# Mutations in a nanobody designed against a LiaF-like domain

## Target and starting design

The target is a cell wall-active antibiotics response LiaF-like C-terminal domain-containing protein from Sphaerimonospora thailandensis, and the sequence used may be one domain of it. The modelled site is a patch of glycine-rich loops and neighbouring strands, with exposed hydrophobic and acidic side chains, together with the N-terminal segment. All structures and outcomes described here are model-based predictions, not experimental measurements.

Target sequence: MNGIPKKTGRFVWHPVGAVQIGDYAVSVGEGRLDLSDLALGPGARVRFNASVSVGQLTVIVPATARVEVHGYARLGEVKIGHRVEDGTGVRFDRVLEPEVTGTSDAPTIELHVRAGIGDVEVRPAA

Starting nanobody sequence: QVQLVETGGGLVQPGGSLRLSCTASGFTISDKFMTWYRQAPGKQRELVAVILSSGRYSNYTDSVRGRFTISRDNTKNMVYLQMNSLKPEDTAVYYCNVNGSVSWGQGTQVTVSS

Predicted structure:
């Protein structure tokens, strides 16, 4: 592709409700998807897709949800919690369990994160 | 103030080599990915090379792969582009860029001419 890609720069998103569930993308640059304030009902299941073609992507997930992370990097690093995989064609799947005690009604976030050339981090909210 | 300054361009014959430097000031590059772009007269600016924050992973547009090497020195806050086996089609203004920022420096001119 010639020229500067359209979604170039630093992008920060803070979805809080259902209409903001979906896809978030950066062409070249840095993306931060902060799901820590996402309102989810008991037992809800939602899907987010986040991607960066060249650069860095951070997804912050709520501690109250079960998060099924499907991570991919064509070249670079995928960090999910404290675990890191890096290299070429990295495919790294991991579940982050909610920190709340004894709940079978915790919502589930199915999170797909991808980098072309770059680094992906998924971490719980502090 | 945040600034990137490119240096090291010049006039060189085909087959020659140049090393470009990019000095960052006002921020540290250690957690940033860095890129080189170039813009030839009458053409759009194009991505040439990228290096990730750790320095362990880099990639190149096809036309320079094997001839150009991007590197970084996080302790000096600098990024480099070693350009070998230069061709006339490499003639351009070269720019470094941080994290896909929309802000650009002045660039450094590279001219490859017989």
């Amino acid at each position: 592709m010639n020229g500067i890609p359209k979604k170039t720069g630093r992008f920060v998103w803070h979805p809080v409700g259902a209409v903001q569930i979906g896809d978030y993308a950066v062409s070249v640059g840095e993306g931060r998807l902060d799901l820590s304030d996402l309102a989810l009902g008991p037992g809800a299941r939602v899907r987010f897709n986040a991607s960066v073609s060249v650069g860095q992507l951070t997804v912050i997930v709520p501690a109250t949800a079960r998060v099924e992370v499907h991570g991919y990097a064509r070249l670079g690093e995928v960090k999910i919690g404290h675990r890191v995989e890096d290299g070429t064609g990295v495919r790294f799947d991991r579940v982050l369990e909610p920190e709340v005690t004894g709940t079978s009604d915790a919502p589930t976030i199915e999170l797909h994160v991808r980098a072309g050339i770059g680094d992906v981090e998924v971490r719980p909210a502090a | 103030q945040v600034q990137l300054v490119e240096t090291g361009g010049g006039l060189v014959q085909p087959g020659g080599s140049l090393r470009l430097s990019c000095t960052a000031s006002g921020f540290t590059i250690s957690d940033k990915f860095m890129t080189w772009y170039r813009q030839a007269p009458g053409k759009q600016r194009e991505l040439v090379a990228v290096i990730l924050s750790s320095g362990r992973y880099s990639n190149y547009t096809d036309s320079v792969r094997g001839r150009f090497t991007i590197s970084r020195d996080n302790t000096k806050n600098m990024v480099y582009l070693q350009m070998n086996s230069l061709k006339p089609e490499d003639t351009a203004v070269y720019y470094c860029n941080v994290n896909g920022s929309v802000s650009w420096g002045q660039g450094t001119q590279v001219t490859v001419s017989s």

Residues are numbered sequentially along each chain, not by an antibody scheme. In the starting design, binder Phe33 in CDR1 lies across target Val28, Gly29, Val54, Gly55 and Gln56. CDR2 covers target Leu75, Asp86 and Ile117, CDR3 hydrogen-bonds to target Gly9, Glu30 and Gln56, and the framework meets the target's N-terminus. Each mutant is made from, and compared with, the best design so far, called the incumbent.

## L52Y and G100F

Binder Leu52 in CDR2 rests against target Ile117 and Gly118, while binder Gly100 in CDR3 shares a backbone hydrogen bond with target Gly9. With both made aromatic, the mutant comes out far behind in the prediction. It has no reliable placement on the target. Either ring could crowd a close contact, but their effects cannot be separated. The starting design remains the incumbent.

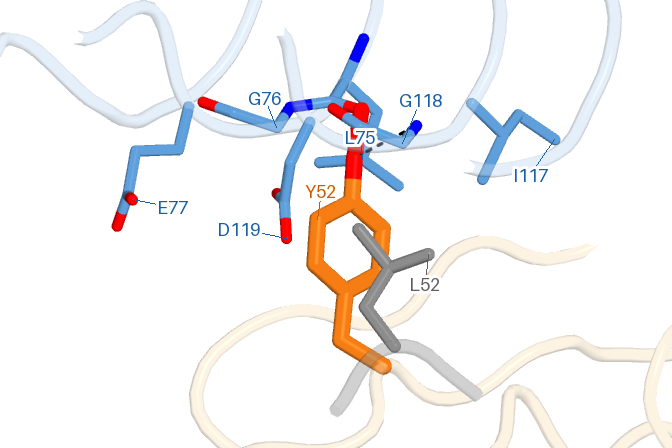
L52Y near target Ile117 and Gly118, with the old side chain in gray, the new one in orange and target residues in blue. Dashes in these pictures mark polar contacts in a single prediction; a bond that most other predictions lack is treated as absent in the text.

## S58A

Binder Ser58 in CDR2 only grazes target Leu75. The alanine mutant comes out level in the prediction and is not kept. Ala58 makes the same faint contact, suggesting that the hydroxyl contributes little.

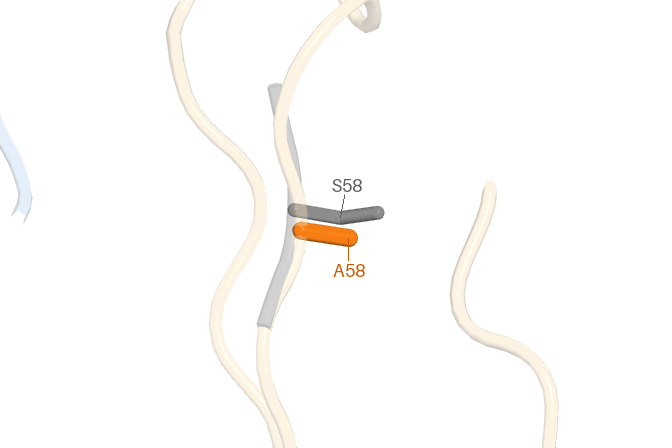
S58A, with no target residue close enough to be drawn.

## S53I and N99S

Binder Ser53 in CDR2 brushes target Gln56 and Asp119, and binder Asn99 in CDR3 hydrogen-bonds to target Glu30 and Gln56. Together, the mutations come out ahead in the prediction, and both enter the incumbent.

Ile53 now leans on target Gln56, while Ser99 gives up the bond to that residue but lies against target Glu30 and still hydrogen-bonds to it. Binder Asp31 loses its backbone bond to target Gln56, and binder Tyr37 its contact with target Ile4. Closer packing may outweigh these losses, though neither mutation can be credited alone.

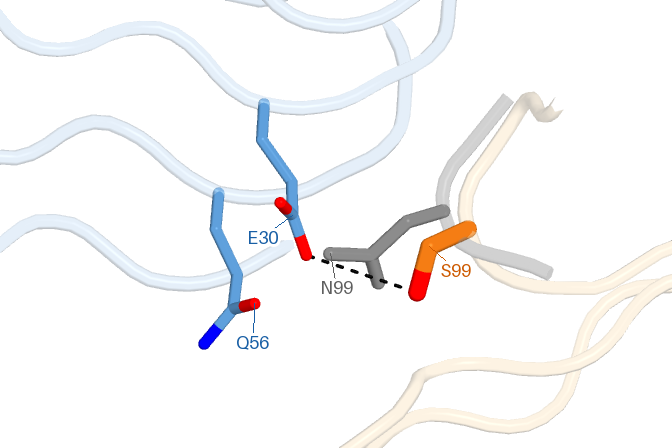
N99S beside target Glu30 and Gln56.

## L52F and N59S

Binder Leu52 and Asn59, both in CDR2, contact target Ile117, and Leu52 also meets Gly118. Enlarging the first and shortening the second leaves the mutant far behind in the prediction, and it is discarded. No dependable complex emerges. Crowding at 52 or lost contact at 59 could each disturb the fit around target Ile117.

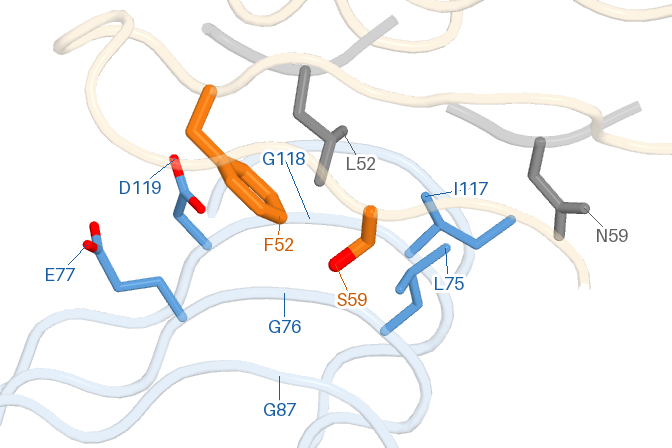
L52F and N59S near target Leu75, Ile117 and Gly118.

## D31S

In the incumbent, binder Asp31 in CDR1 has only a glancing contact with target Gln56. The prediction puts the serine mutant about even, so aspartate stays. Ser31 is equally peripheral, and the negative charge appears to matter little here.

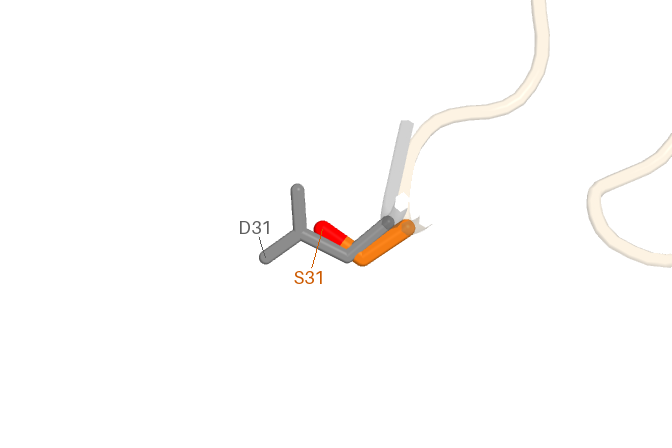
D31S, with no target residue near enough to appear.

## G100S

Binder Gly100 now skims target Thr8, Gly9, Val28 and Gly29. Given a serine here, the mutant comes out behind in the prediction and is dropped. Ser100 retains light contact with just the two target glycines. Even a small side chain may hinder close approach to these loops, or disfavor a backbone shape that glycine permits.

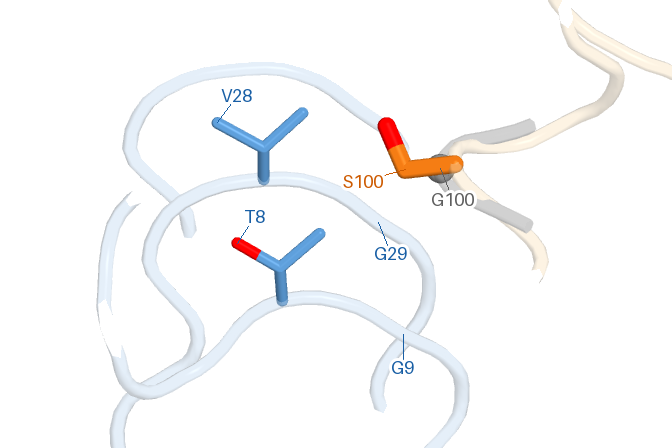
G100S among target Thr8, Gly9, Val28 and Gly29.

## N59L

Binder Asn59 sits against target Ile117, and this mutation substitutes a hydrophobic side chain of similar size. In the prediction the mutant falls far behind, so the incumbent stands. The model cannot place it with confidence. Hydrophobicity alone is apparently insufficient next to this isoleucine, and branched leucine may fit less well than a flat amide.

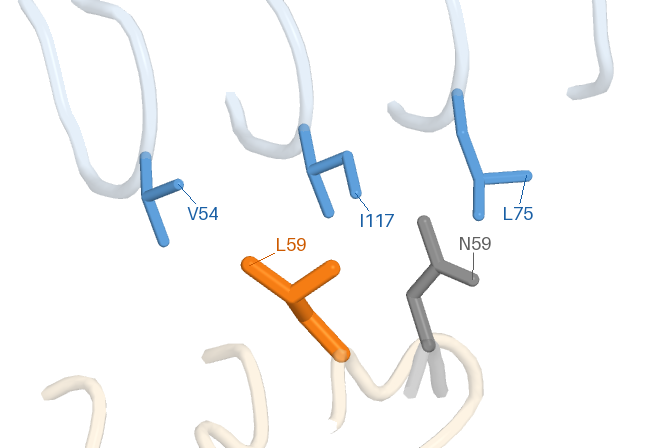
N59L near target Val54, Leu75 and Ile117.

## F33D

The ring of binder Phe33 covers target Val28, Gly29, Val54 and Gly55. Aspartate sends the mutant far behind in the prediction and is not retained. No settled binding mode is found. The likely cost is the loss of a broad nonpolar face over valines and exposed glycine backbone, perhaps compounded by a negative charge near target Glu30.

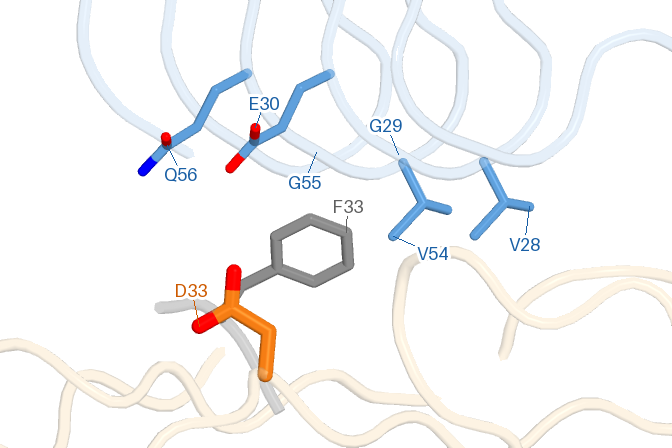
F33D facing target Val28, Gly29, Glu30, Val54 and Gly55.

## G100N

Asparagine replaces binder Gly100, which lightly contacts target Thr8, Gly9, Val28 and Gly29. This mutant comes out far behind in the prediction, and glycine stays. Its position on the target is uncertain. The setback exceeds that of the smaller serine, consistent with a shortage of room.

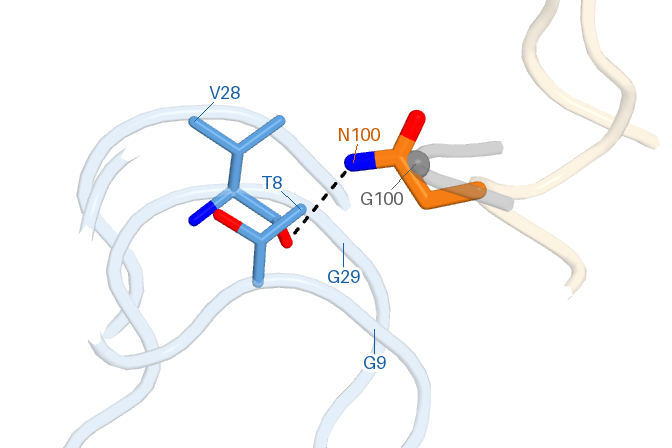
G100N beside target Thr8, Gly9, Val28 and Gly29.

## N59W

Binder Asn59, adjoining target Ile117, is exchanged for the much larger tryptophan. The mutant comes out ahead in the prediction and becomes the incumbent. Trp59 lies against target Ile117, and binder Val50 regains the contact with that residue that it had at the start. A broad, flat indole plausibly covers the isoleucine better than an amide does. Given the leucine result, shape seems to count for more than hydrophobicity alone.

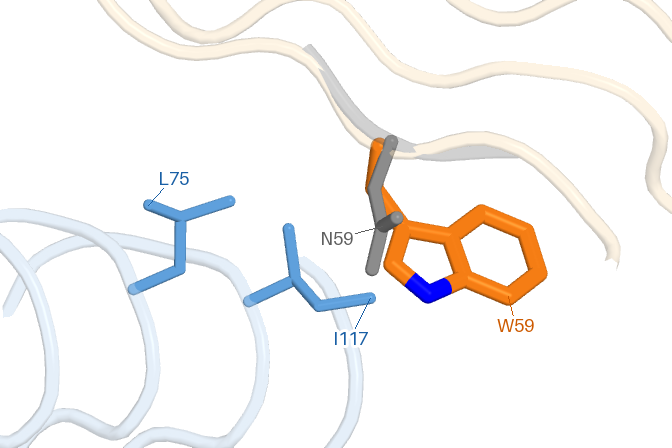
N59W next to target Leu75 and Ile117.

## W59M and G100H

Methionine replaces binder Trp59 at target Ile117, and histidine replaces binder Gly100 near target Thr8, Gly9, Val28 and Gly29. The pair lands far behind in the prediction, and neither is carried forward. The model offers no trustworthy arrangement of the chains. Earlier mutants suggest that a side chain at 100 could suffice to explain this, so methionine cannot be judged separately.

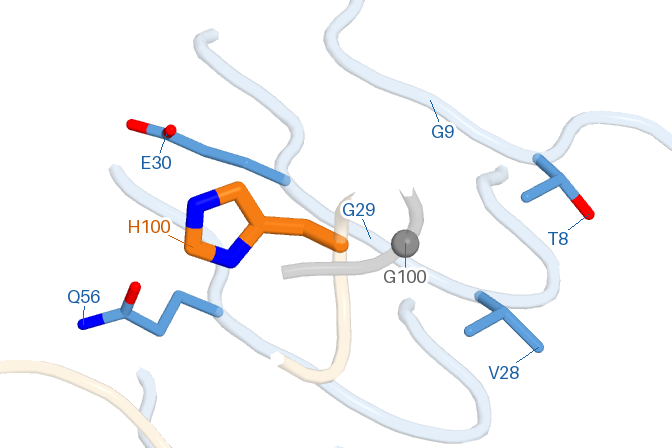
G100H near target Thr8, Gly9, Val28, Gly29 and Glu30.

## R56K

Binder Arg56 in CDR2 forms a salt bridge with target Asp86. With lysine, the mutant comes out neither ahead nor behind in the prediction, and arginine is retained. Lys56 forms the same bridge, so either positive side chain appears to serve.

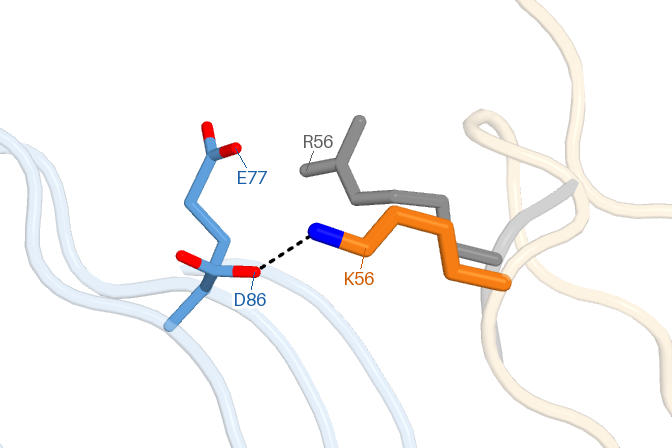
R56K with target Glu77 and Asp86.

## F33A

This mutation trims binder Phe33, which spans target Val28, Gly29, Val54 and Gly55, to a methyl group. The prediction places the mutant far behind, and the incumbent is unchanged. It cannot be positioned reliably. Because alanine introduces no charge, losing the ring seems enough to account for both substitutions at this position.

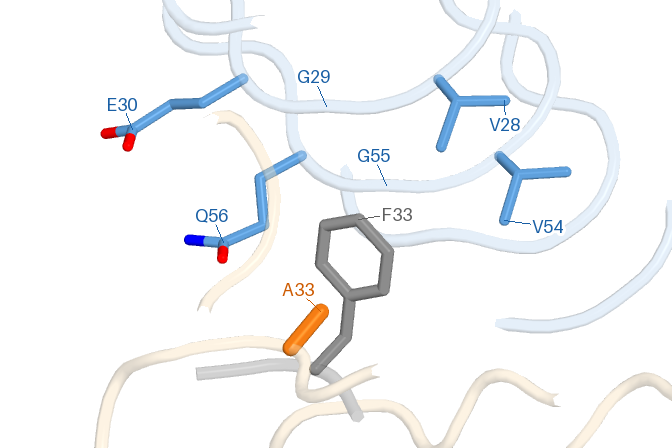
F33A opposite target Val28, Gly29, Val54 and Gly55.

## I53V and S99K

Binder Ile53 contacts target Gln56, and binder Ser99 hydrogen-bonds to target Glu30. Shortening one and making the other long and positive puts the mutant far behind in the prediction, and both mutations are dropped. No convincing complex results. Lysine could in principle pair with the glutamate, but it may be too long or be repelled by nearby target Arg10. The valine may also contribute.

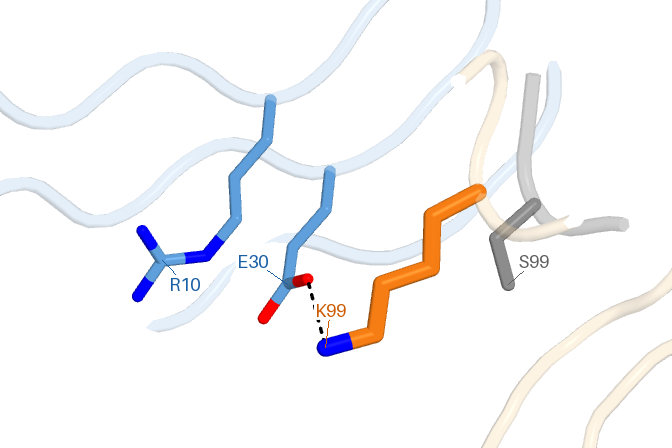
S99K near target Arg10 and Glu30.

## V102L

Binder Val102 in CDR3 makes no persistent contact with the target. The leucine mutant moves ahead in the prediction and takes over as the incumbent. Leu102 reaches target Thr8, and binder Phe33 recovers its contact with target Gln56. The longer side chain probably closes a gap at the edge of the interface, adding contact with the target's N-terminal segment.

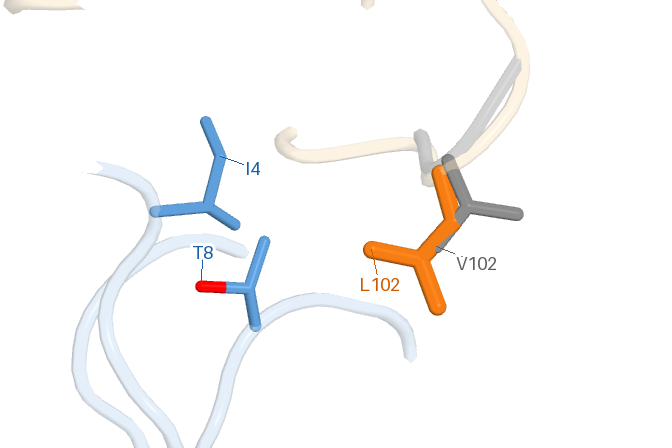
V102L near target Ile4 and Thr8.

## Y57P

Binder Tyr57 in CDR2 nestles against target Leu75, Gly76, Asp86 and Gly87, hydrogen-bonding to Asp86 and the Gly87 backbone. With proline, the mutant comes out far behind in the prediction and is set aside. Its docking is unresolved. Proline removes both ring and hydroxyl and constrains the backbone, any of which could be responsible.

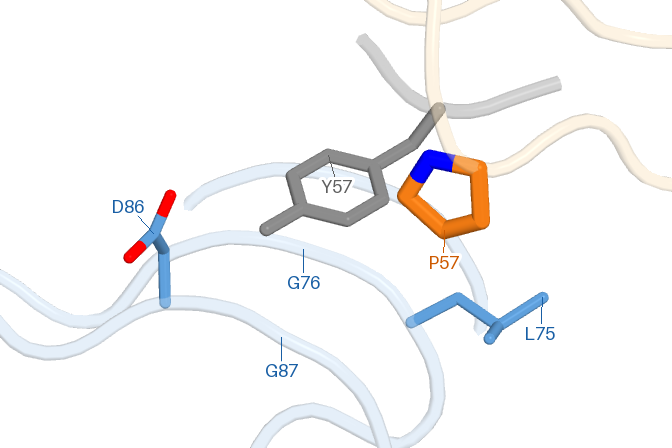
Y57P beside target Leu75, Gly76, Asp86 and Gly87.

## L52A and W59D

Binder Leu52 and Trp59 both contact target Ile117, with Leu52 extending to Gly118. Alanine and aspartate together leave the mutant far behind in the prediction, so the incumbent holds. No credible placement is obtained. Much of the nonpolar cover for target Ile117 is presumably lost, although each mutation's share is unknown.

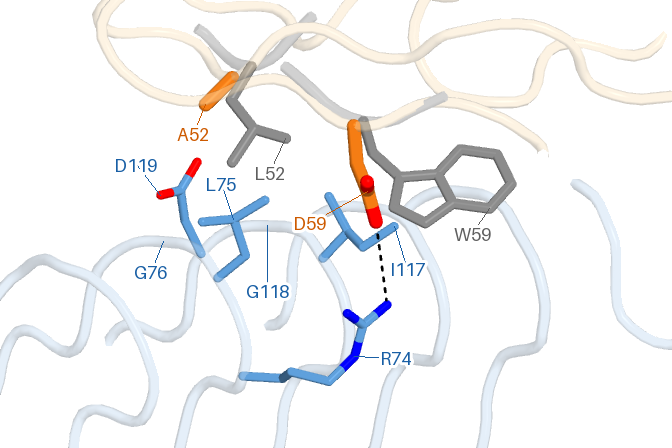
W59D and L52A near target Leu75, Ile117 and Gly118.

## S99A

Binder Ser99 lies against target Glu30 and hydrogen-bonds to it. Without the hydroxyl, the mutant comes out far behind in the prediction, and serine stays.

Ala99 merely brushes target Val28 and Gly29. Binder Lys32 loses the salt bridge it makes with target Glu30 in the incumbent, and binder Phe33 slips off target Val28 and Gly29 while gaining contact with Gly118. The hydrogen bond, which asparagine also supplied, therefore seems to help hold the neighbouring contacts in register.

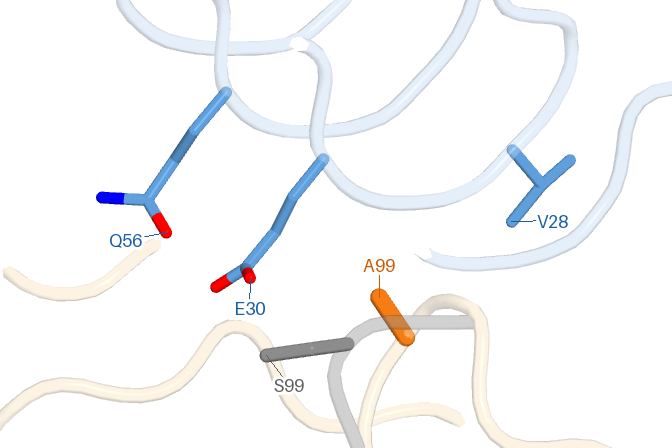
S99A near target Val28, Glu30 and Gln56.

## The resulting design

The best design carries S53I, N59W, N99S and V102L. It comes out far ahead of the starting nanobody in the prediction, with moderate confidence in its modelled interface.

Final nanobody sequence: QVQLVETGGGLVQPGGSLRLSCTASGFTISDKFMTWYRQAPGKQRELVAVILISGRYSWYTDSVRGRFTISRDNTKNMVYLQMNSLKPEDTAVYYCNVSGSLSWGQGTQVTVSS

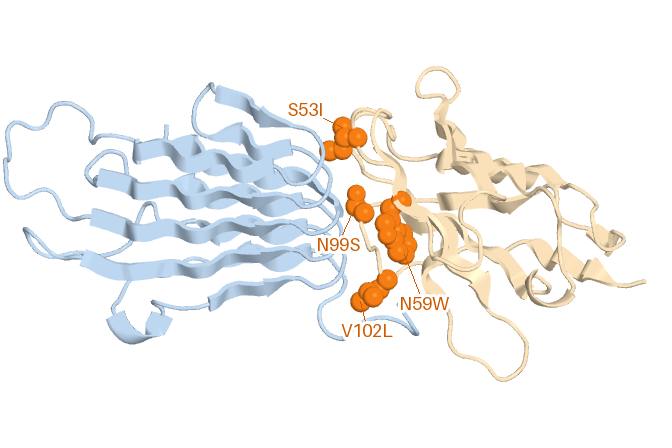
The whole final complex, with the target in pale blue, the binder in pale orange and side chains that differ from the start as orange spheres.

## What the predictions favor at this site

The predictions favor aromatic side chains at three binder positions: Phe33 over the target's valine and glycine loops, Tyr57 against target Leu75 and Asp86, and Trp59 on target Ile117. Binder Leu52 also covers that isoleucine, and binder Ile53 meets target Gln56, though neither position is varied alone. At the edge, leucine at binder position 102 reaches target Thr8, while the framework contacts target Met1, Gly3 and Ile4.

The target's acidic residues call for polar partners. Target Glu30 is served by a compact hydrogen-bond donor at binder position 99, alongside binder Lys32, and target Asp86 pairs with either arginine or lysine at binder position 56. Binder position 100 is best left as glycine, whose backbone bonds to target Gly9 in the final model. Binder positions 31 and 58 tolerate the small substitutions tried.

The changes to avoid, according to the predictions, are removing the ring at binder position 33, placing proline at 57 or leucine at 59, stripping the hydrogen-bond donor from 99, and adding a side chain at 100.